# Varying a minibinder against a Pseudomonas DUF3077 protein

The target was a DUF3077 domain-containing protein from Pseudomonas.

Target sequence: MHTSDSPPITTAQGVVFHCTGDAHQQRALFCVVDGVPIGDALSSISDLLAPARAAVYAAAMGEQVLAGDSAWLVHHSLDSAKAVVDALIGTLNPP

The binder was a helical miniprotein of 63 residues.

Starting sequence: SAREFFMGILNSFEKLEQAMKKKGDLEKKKDILISLLDDHDPIASKAGVNISEEVEKLKNKVK

Predicted starting complex, target first:
Amino acid sequence: MHTSDSPPITTAQGVVFHCTGDAHQQRALFCVVDGVPIGDALSSISDLLAPARAAVYAAAMGEQVLAGDSAWLVHHSLDSAKAVVDALIGTLNPP
Amino acid sequence: SAREFFMGILNSFEKLEQAMKKKGDLEKKKDILISLLDDHDPIASKAGVNISEEVEKLKNKVK
């Protein structure tokens, strides 16, 4: 069924993250999929940040170690969340 | 630098808040946005980056 409501705010095309490679070839490994509704995108950002905060909290309480690979996973969660936010900005405030 | 990384994320949240306010969508999303900011601040603090003042300023704009 075709809806007549205003179009949903969705993620913009072309937002990439997780740059890899050497200094001469900055390649992004991941891309935010376009067309994700803002409600779903915000929920996904929350799902990325909440576990990262929980890992940080567990480390602060001495229950786990946040080093090496686990710190990298926190960094990756933040990088991913920023990319999703940037994709929403691209649709909400296009050039 | 670590500060640039965490401030970059916070600046993106601020731009999102501004865009959502322009579209009249902020009231529906303000609780989610505040929750995201409350998650971001402790992660930065663990990494040794103090952005709490900037986070509180943005949270006050969202409220």
């Amino acid at each position: 069924m075709h809806t007549s409501d205003s179009p949903p705010i969705t993620t913009a095309q072309g937002v990439v993250f997780h740059c890899t490679g050497d200094a001469h070839q900055q390649r992004a490994l991941f891309c935010v999929v376009d067309g994700v509704p803002i409600g779903d995108a915000l929920s996904s950002i929350s799902d990325l940040l909440a576990p990262a905060r929980a890992a940080v909290y567990a480390a602060a309480m001495g229950e786990q170690v946040l080093a090496g690979d686990s710190a990298w996973l926190v960094h990756h969660s933040l990088d991913s969340a920023k990319a999703v936010v940037d994709a929403l900005i691209g649709t909400l405030n296009p050039p | 630098s670590a500060r640039e990384f965490f401030m970059g994320i916070l600046n993106s949240f601020e731009k999102l808040e501004q865009a959502m306010k322009k579209k009249g969508d902020l009231e529906k999303k303000k609780d989610i946005l505040i929750s995201l900011l409350d998650d971001h601040d402790p992660i930065a603090s663990k990494a040794g980056v103090n952005i709490s003042e900037e986070v509180e300023k943005l949270k006050n704009k969202v409220k």

The site lay mainly on two helical stretches of the target, I38 to A60 and V74 to L92. It was largely hydrophobic, punctuated by polar residues such as S46, R53, K82 and D86. Binder helix 1 ran along the later stretch, and helix 2 mostly along the earlier one.

All structures and effects on binding described here were predicted by computer, not measured in a laboratory. Each mutant was made from, and compared with, the running best, initially the starting design. Substituted residues always belong to the binder.

## 1. L36->Q/K46->G

In helix 2, L36 lay against target I45, S46 and L49, and K46 against target V56. Computed binding went down, and the binder could not be placed reliably. Both substitutions removed nonpolar surface, so either might have been responsible.

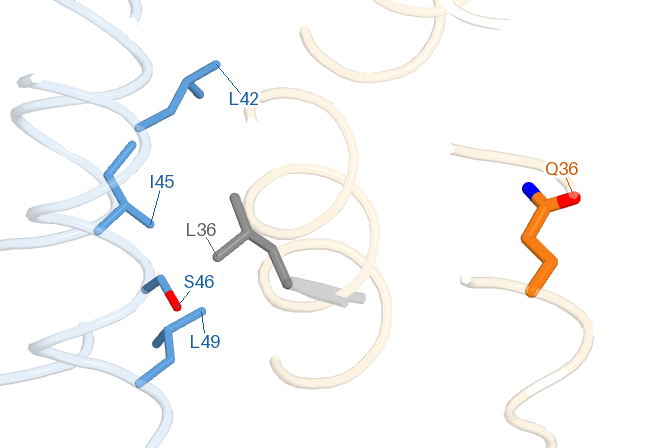
L36->Q overlaid on the earlier pose, with the old side chain gray, the new one orange, and target L42, I45, S46 and L49 blue. Only one of the repeated predictions is pictured each time, with dashes for its possible hydrogen bonds; a bond that most other predictions lack is treated as absent in the text.

## 2. L36->Q

This time only the leucine facing target I45, S46 and L49 changed. Computed binding again fell, with no dependable pose. Glutamine alone was therefore enough to hurt this design, perhaps because burying an amide is costly unless its hydrogen bonds are satisfied.

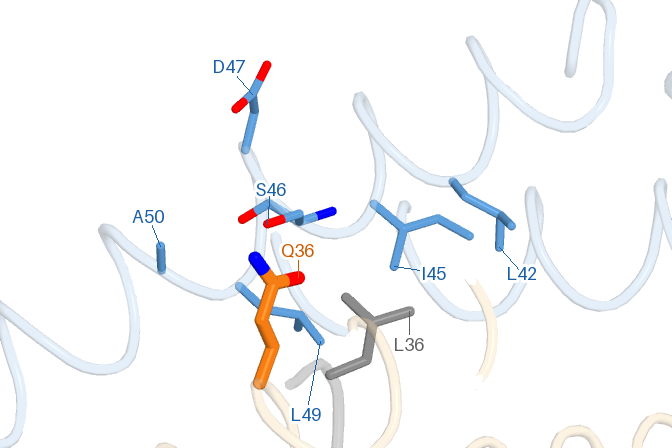
L36->Q on the earlier pose, beside target I45, S46 and L49.

## 3. S12->R

S12, in helix 1, hydrogen-bonded to target D86. With arginine, computed binding went down and the complex became uncertain. Although arginine can pair with aspartate, it may have been too large here, or repelled by target K82.

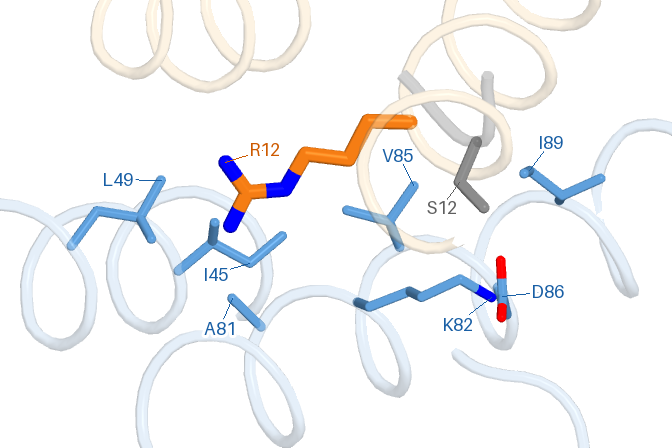
S12->R on the earlier pose, near target K82, V85 and D86.

## 4. L36->I

The leucine against target I45, S46 and L49 became its isomer. Computed binding held about level, and the substitution was not kept. Isoleucine touched target L42, I45 and S46, while binder F13, M20 and I32 gained contacts with target I45, I38 and S43, respectively. One hydrophobic fit apparently replaced a comparable one.

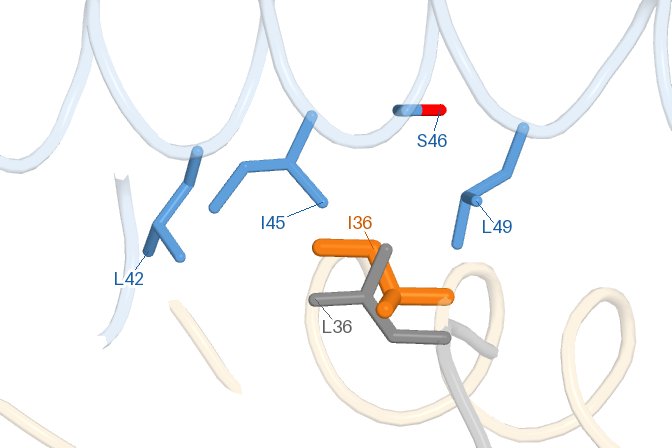
L36->I among target L42, I45, S46 and L49.

## 5. A19->T/I43->Y

A19 in helix 1 touched target L92, while I43 in helix 2 nestled among target A52, R53, V56 and L78. Computed binding dropped, leaving no trustworthy arrangement. Tyrosine may have overfilled that space, but its effect could not be separated from threonine's.

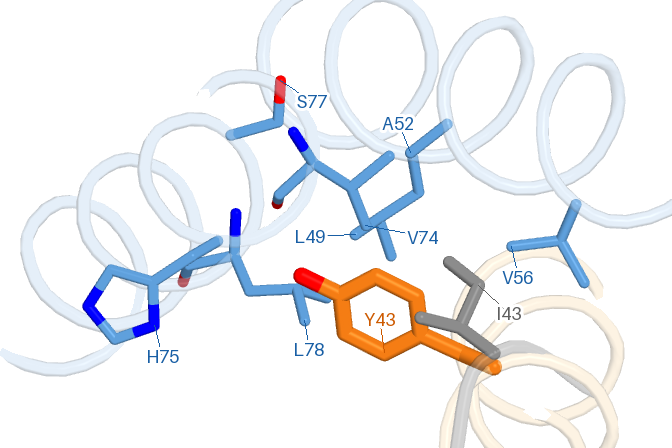
I43->Y on the earlier pose, near target A52, V56 and L78.

## 6. D38->Q

D38, in helix 2, was linked to target R53 by a backbone hydrogen bond. Computed binding went down, and the binder's position was unresolved. Losing a negative charge near the arginine was a possible cause.

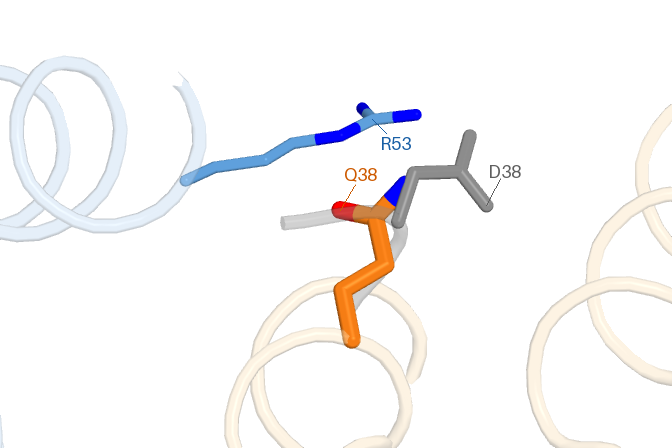
D38->Q on the earlier pose, with target R53.

## 7. K23->E

K23, in helix 1, rested on target L92. Reversing its charge lowered computed binding and left the docking in doubt. Glutamate's shorter hydrocarbon stem may have covered the leucine less well, though charge could also have mattered.

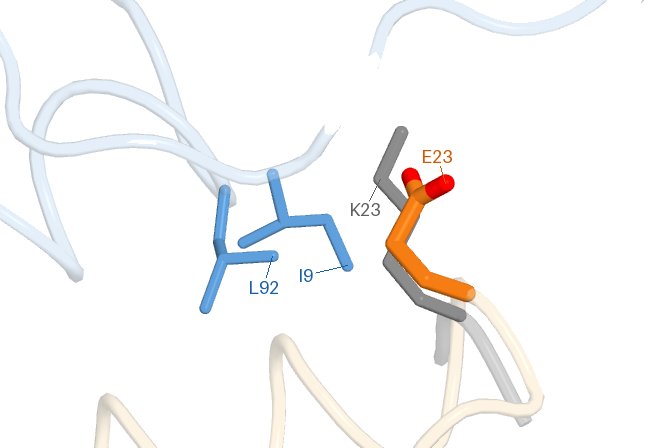
K23->E beside target I9 and L92.

## 8. S12->M

The serine bonded to target D86 became a longer, nonpolar residue. Computed binding declined, without a reliable pose. Together with the arginine result, this suggested that position 12 suited a small hydrogen-bonding side chain.

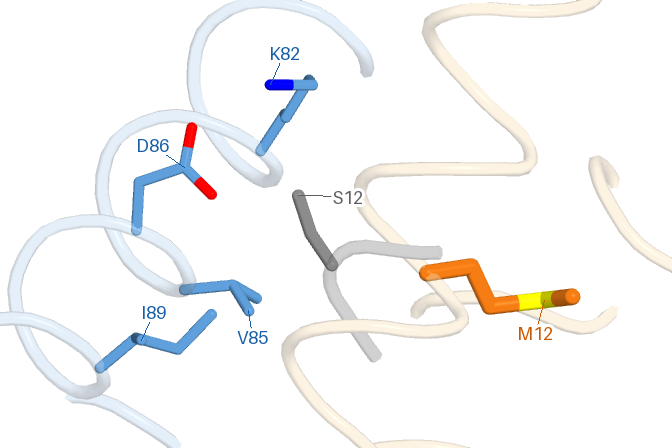
S12->M on the earlier pose, near target K82, V85, D86 and I89.

## 9. L36->Y

An aromatic ring replaced the leucine contacting target I45, S46 and L49. Computed binding went down, and no convincing complex emerged. Since isoleucine had been tolerated, tyrosine was plausibly too bulky.

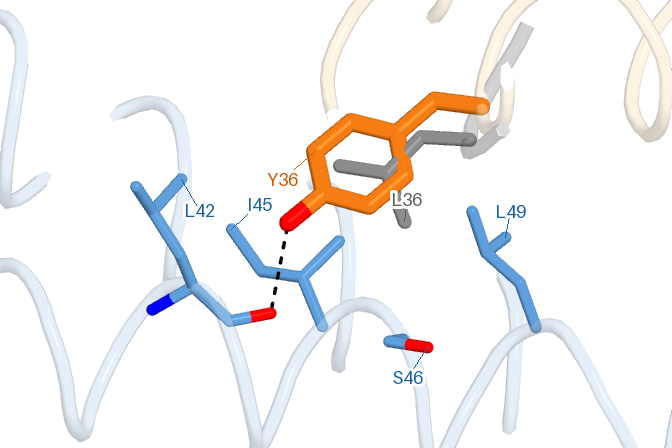
L36->Y with target L42, I45, S46 and L49.

## 10. K29->Y

K29, in helix 2, touched target L42. Computed binding went up, making this mutant the running best. Tyrosine retained that contact and also reached target I38. Its broad ring probably covered the two hydrophobic side chains better than a flexible, charged lysine had.

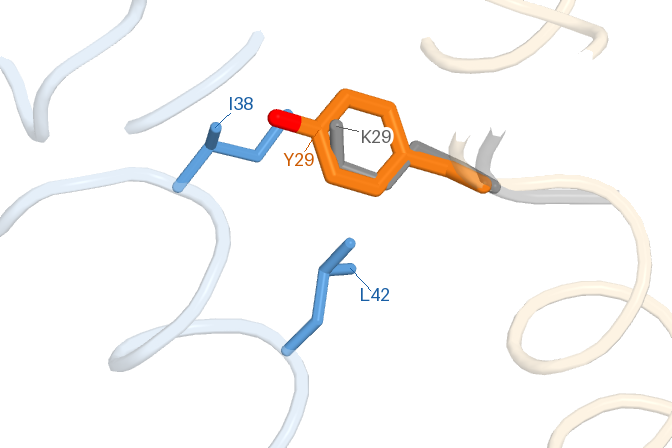
K29->Y beside target I38 and L42.

## 11. F13->Q/L16->F

In helix 1, F13 lay on target V85, and L16 on target V85, L88 and I89. Computed binding fell steeply, and the binder had no credible placement. One substitution made a hydrophobic contact polar and the other added bulk, so either could have disrupted this patch.

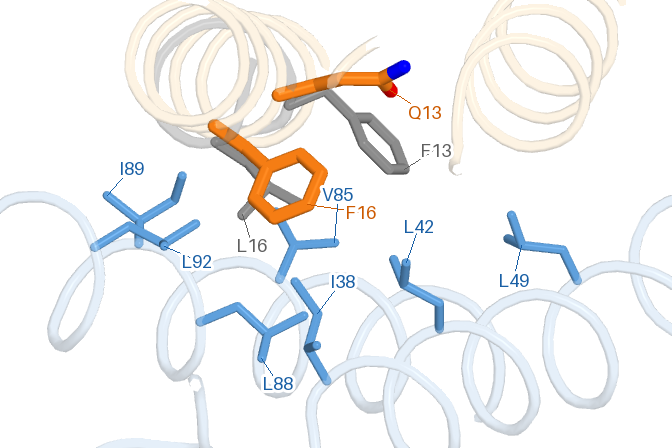
F13->Q/L16->F near target V85, L88 and I89.

## 12. M20->L

In the running best, M20 of helix 1 contacted target I38. Computed binding rose, and leucine was carried forward. It touched both I38 and L92 of the target, so it may have helped by bridging the two helical stretches.

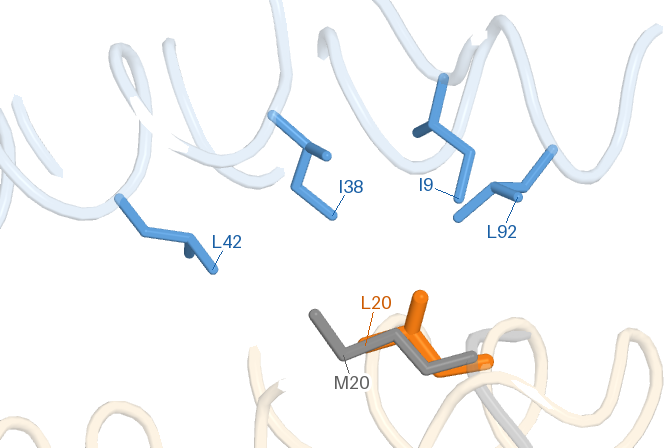
M20->L among target I9, I38, L42 and L92.

## 13. L36->Q/P42->F

L36 still faced target I45, S46 and L49, while P42, further along helix 2, touched target R53. Computed binding went up, and both substitutions joined the running best.

Q36 hydrogen-bonded to target S46 and the backbone of target L42 while staying against I45 and L49. F42 met target R53 and Y57, and binder K46 reached target A60. Binder L20, D38 and D39 lost their respective links to target I38, R53 and L49.

Glutamine alone had hurt the starting design, so context mattered. Replacing proline, which distorts helices, may have positioned the amide to satisfy its hydrogen bonds. However, F42 was never tried alone, and binder Y29 and L20 had also arrived in the meantime.

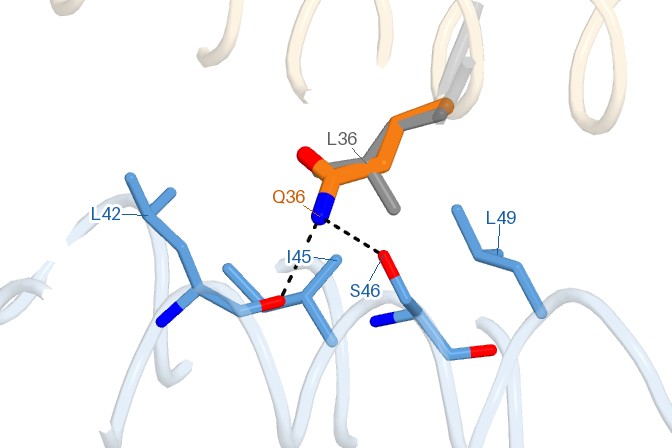
L36->Q with target L42, I45, S46 and L49.

## 14. F5->H/Q36->M

F5, in helix 1, leaned on target H75 and L78, and Q36 held its hydrogen bonds to target L42 and S46. Computed binding went down sharply. H5 only grazed its partners, while M36 still contacted target I45 and L49 but lacked the hydrogen bonds. Either loss might have explained the drop, which came despite new contacts elsewhere with target S46 and V56.

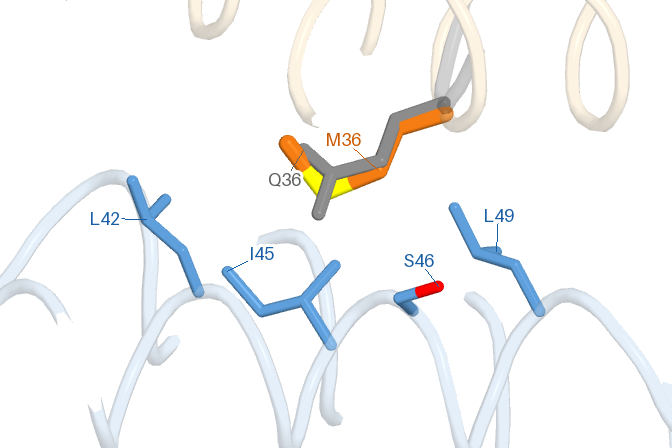
Q36->M beside target L42, I45, S46 and L49.

## 15. G8->E/I32->Y

G8 in helix 1 scarcely reached target K82, and I32 in helix 2 touched target L42. Computed binding changed little, so neither substitution was kept. E8 remained at the fringe of target K82, while Y32 met target L42 and S43. Both positions seemed to have room for larger residues.

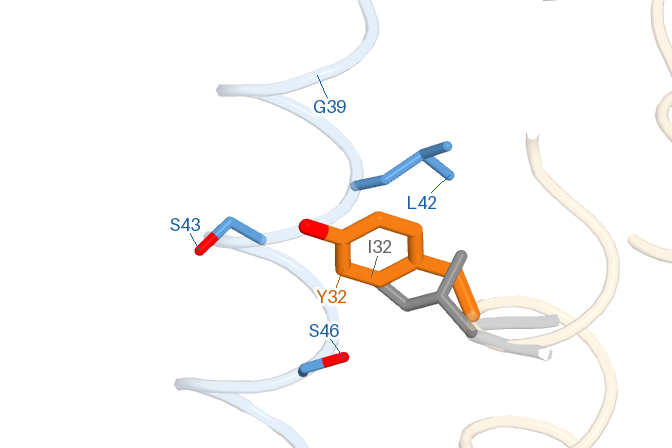
I32->Y near target G39, L42, S43 and S46.

## 16. D39->N

D39, in helix 2, lay against target R53 and formed a salt bridge with it. Computed binding was essentially unchanged, and aspartate stayed. Asparagine preserved the contact and hydrogen-bonded to the arginine, suggesting that a neutral polar partner sufficed.

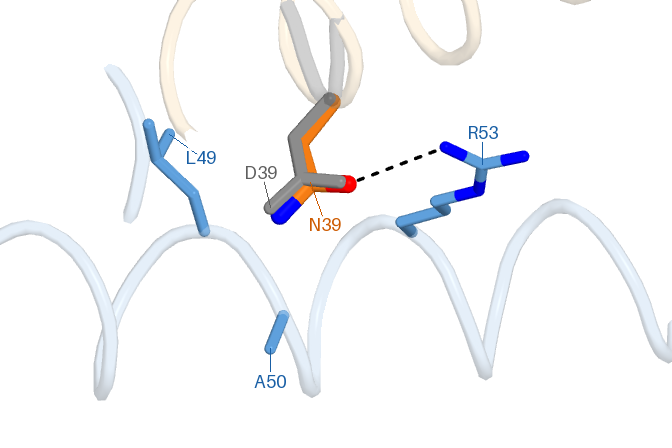
D39->N with target L49, A50 and R53.

## 17. Y29->F

Y29 covered target I38 and L42. Removing its hydroxyl left computed binding about the same, and tyrosine was retained. Phenylalanine touched the same pair, implying that the ring was the useful part.

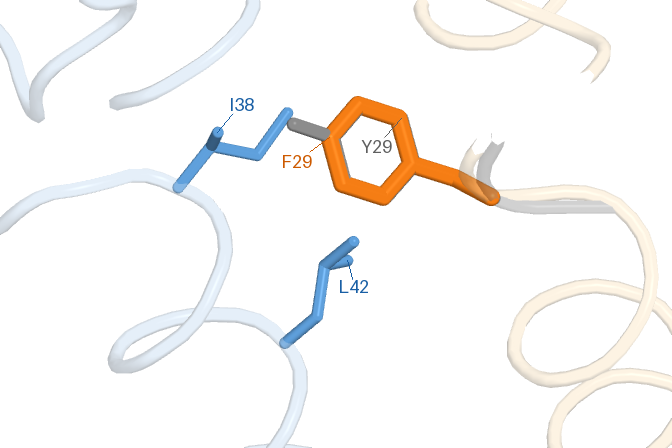
Y29->F beside target I38 and L42.

## 18. D25->L/K63->Q

D25, in helix 2, touched I9 in a target loop, whereas the terminal K63 had no consistent target partner. Computed binding went up, and the pair was carried forward. L25 only brushed target I9, Q63 found no lasting contact, and binder L16 and K23 lost touch with target L88 and I9, respectively. The contacts did not explain the gain, and neither substitution was tested alone.

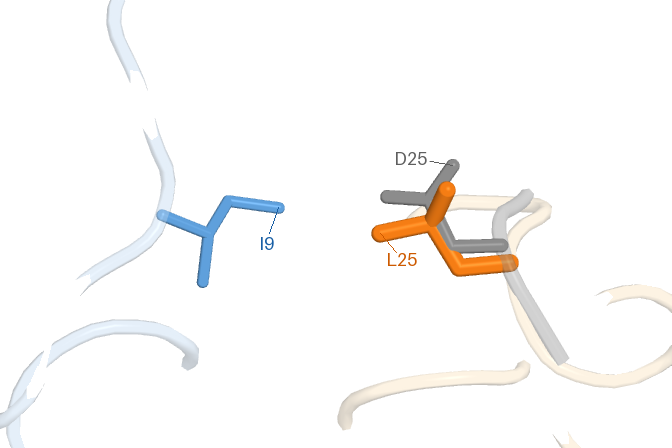
D25->L next to target I9.

## 19. F6->N/L16->P

In helix 1, F6 contacted target L78, and L16 sat against target V85 and I89. Computed binding plunged, with no reliable complex to inspect. Proline probably disturbed the helix and asparagine removed hydrophobic surface, but their shares of the loss were unknown.

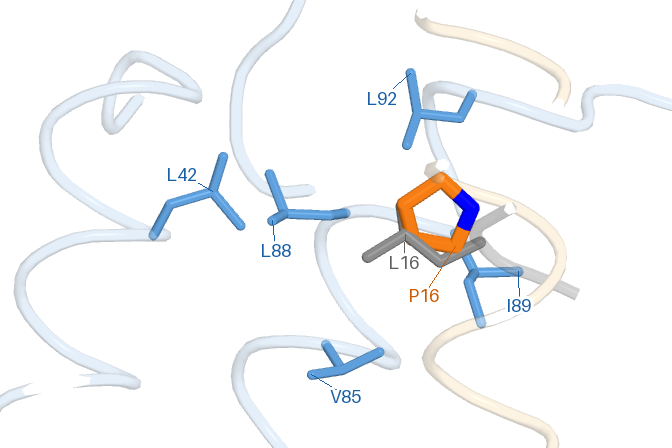
L16->P near target V85, L88 and I89.

## The best design and what the target wanted

Mutant 18 was the best overall, with computed binding far above the start. It carried M20->L/D25->L/K29->Y/L36->Q/P42->F/K63->Q, and its interface was predicted with confidence.

Final sequence: SAREFFMGILNSFEKLEQALKKKGLLEKYKDILISQLDDHDFIASKAGVNISEEVEKLKNKVQ

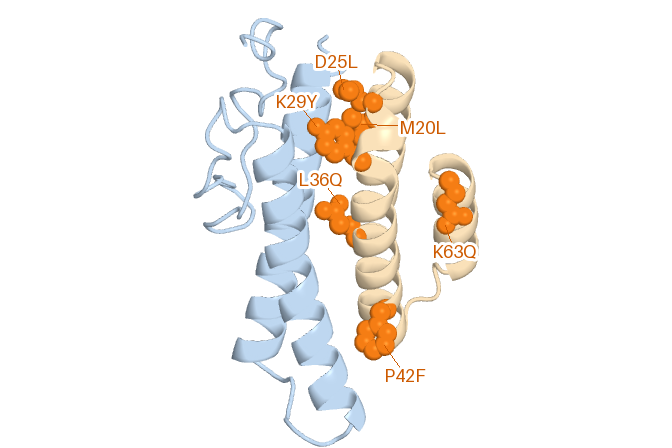
The whole final complex, with the target pale blue, the binder pale orange, and side chains differing from the start as orange spheres.

Along binder helix 1, the predictions favored a hydrophobic face: F5, F6 and I9 around target L78, F13 and L16 at target V85, and A19 and L20 at target L92. They also preferred small, polar S12, which in the final design hydrogen-bonded to target K82 and D86, and lysine over glutamate at position 23.

Along helix 2, they favored an aromatic ring at 29 over target I38 and L42, aspartate at 38, and either aspartate or asparagine at 39 beside target R53. Binder I43 spanned both target stretches. Position 36 initially suited leucine or isoleucine, while hydrogen-bonding glutamine was favored only in the later designs, where binder F42 met target R53 and Y57.

The predictions argued against long side chains at binder position 12 and tyrosine at 36. Less certainly, because these substitutions came in pairs, they also disfavored tyrosine at 43, methionine in place of Q36, phenylalanine or proline at 16, and polar replacements for the phenylalanines of helix 1.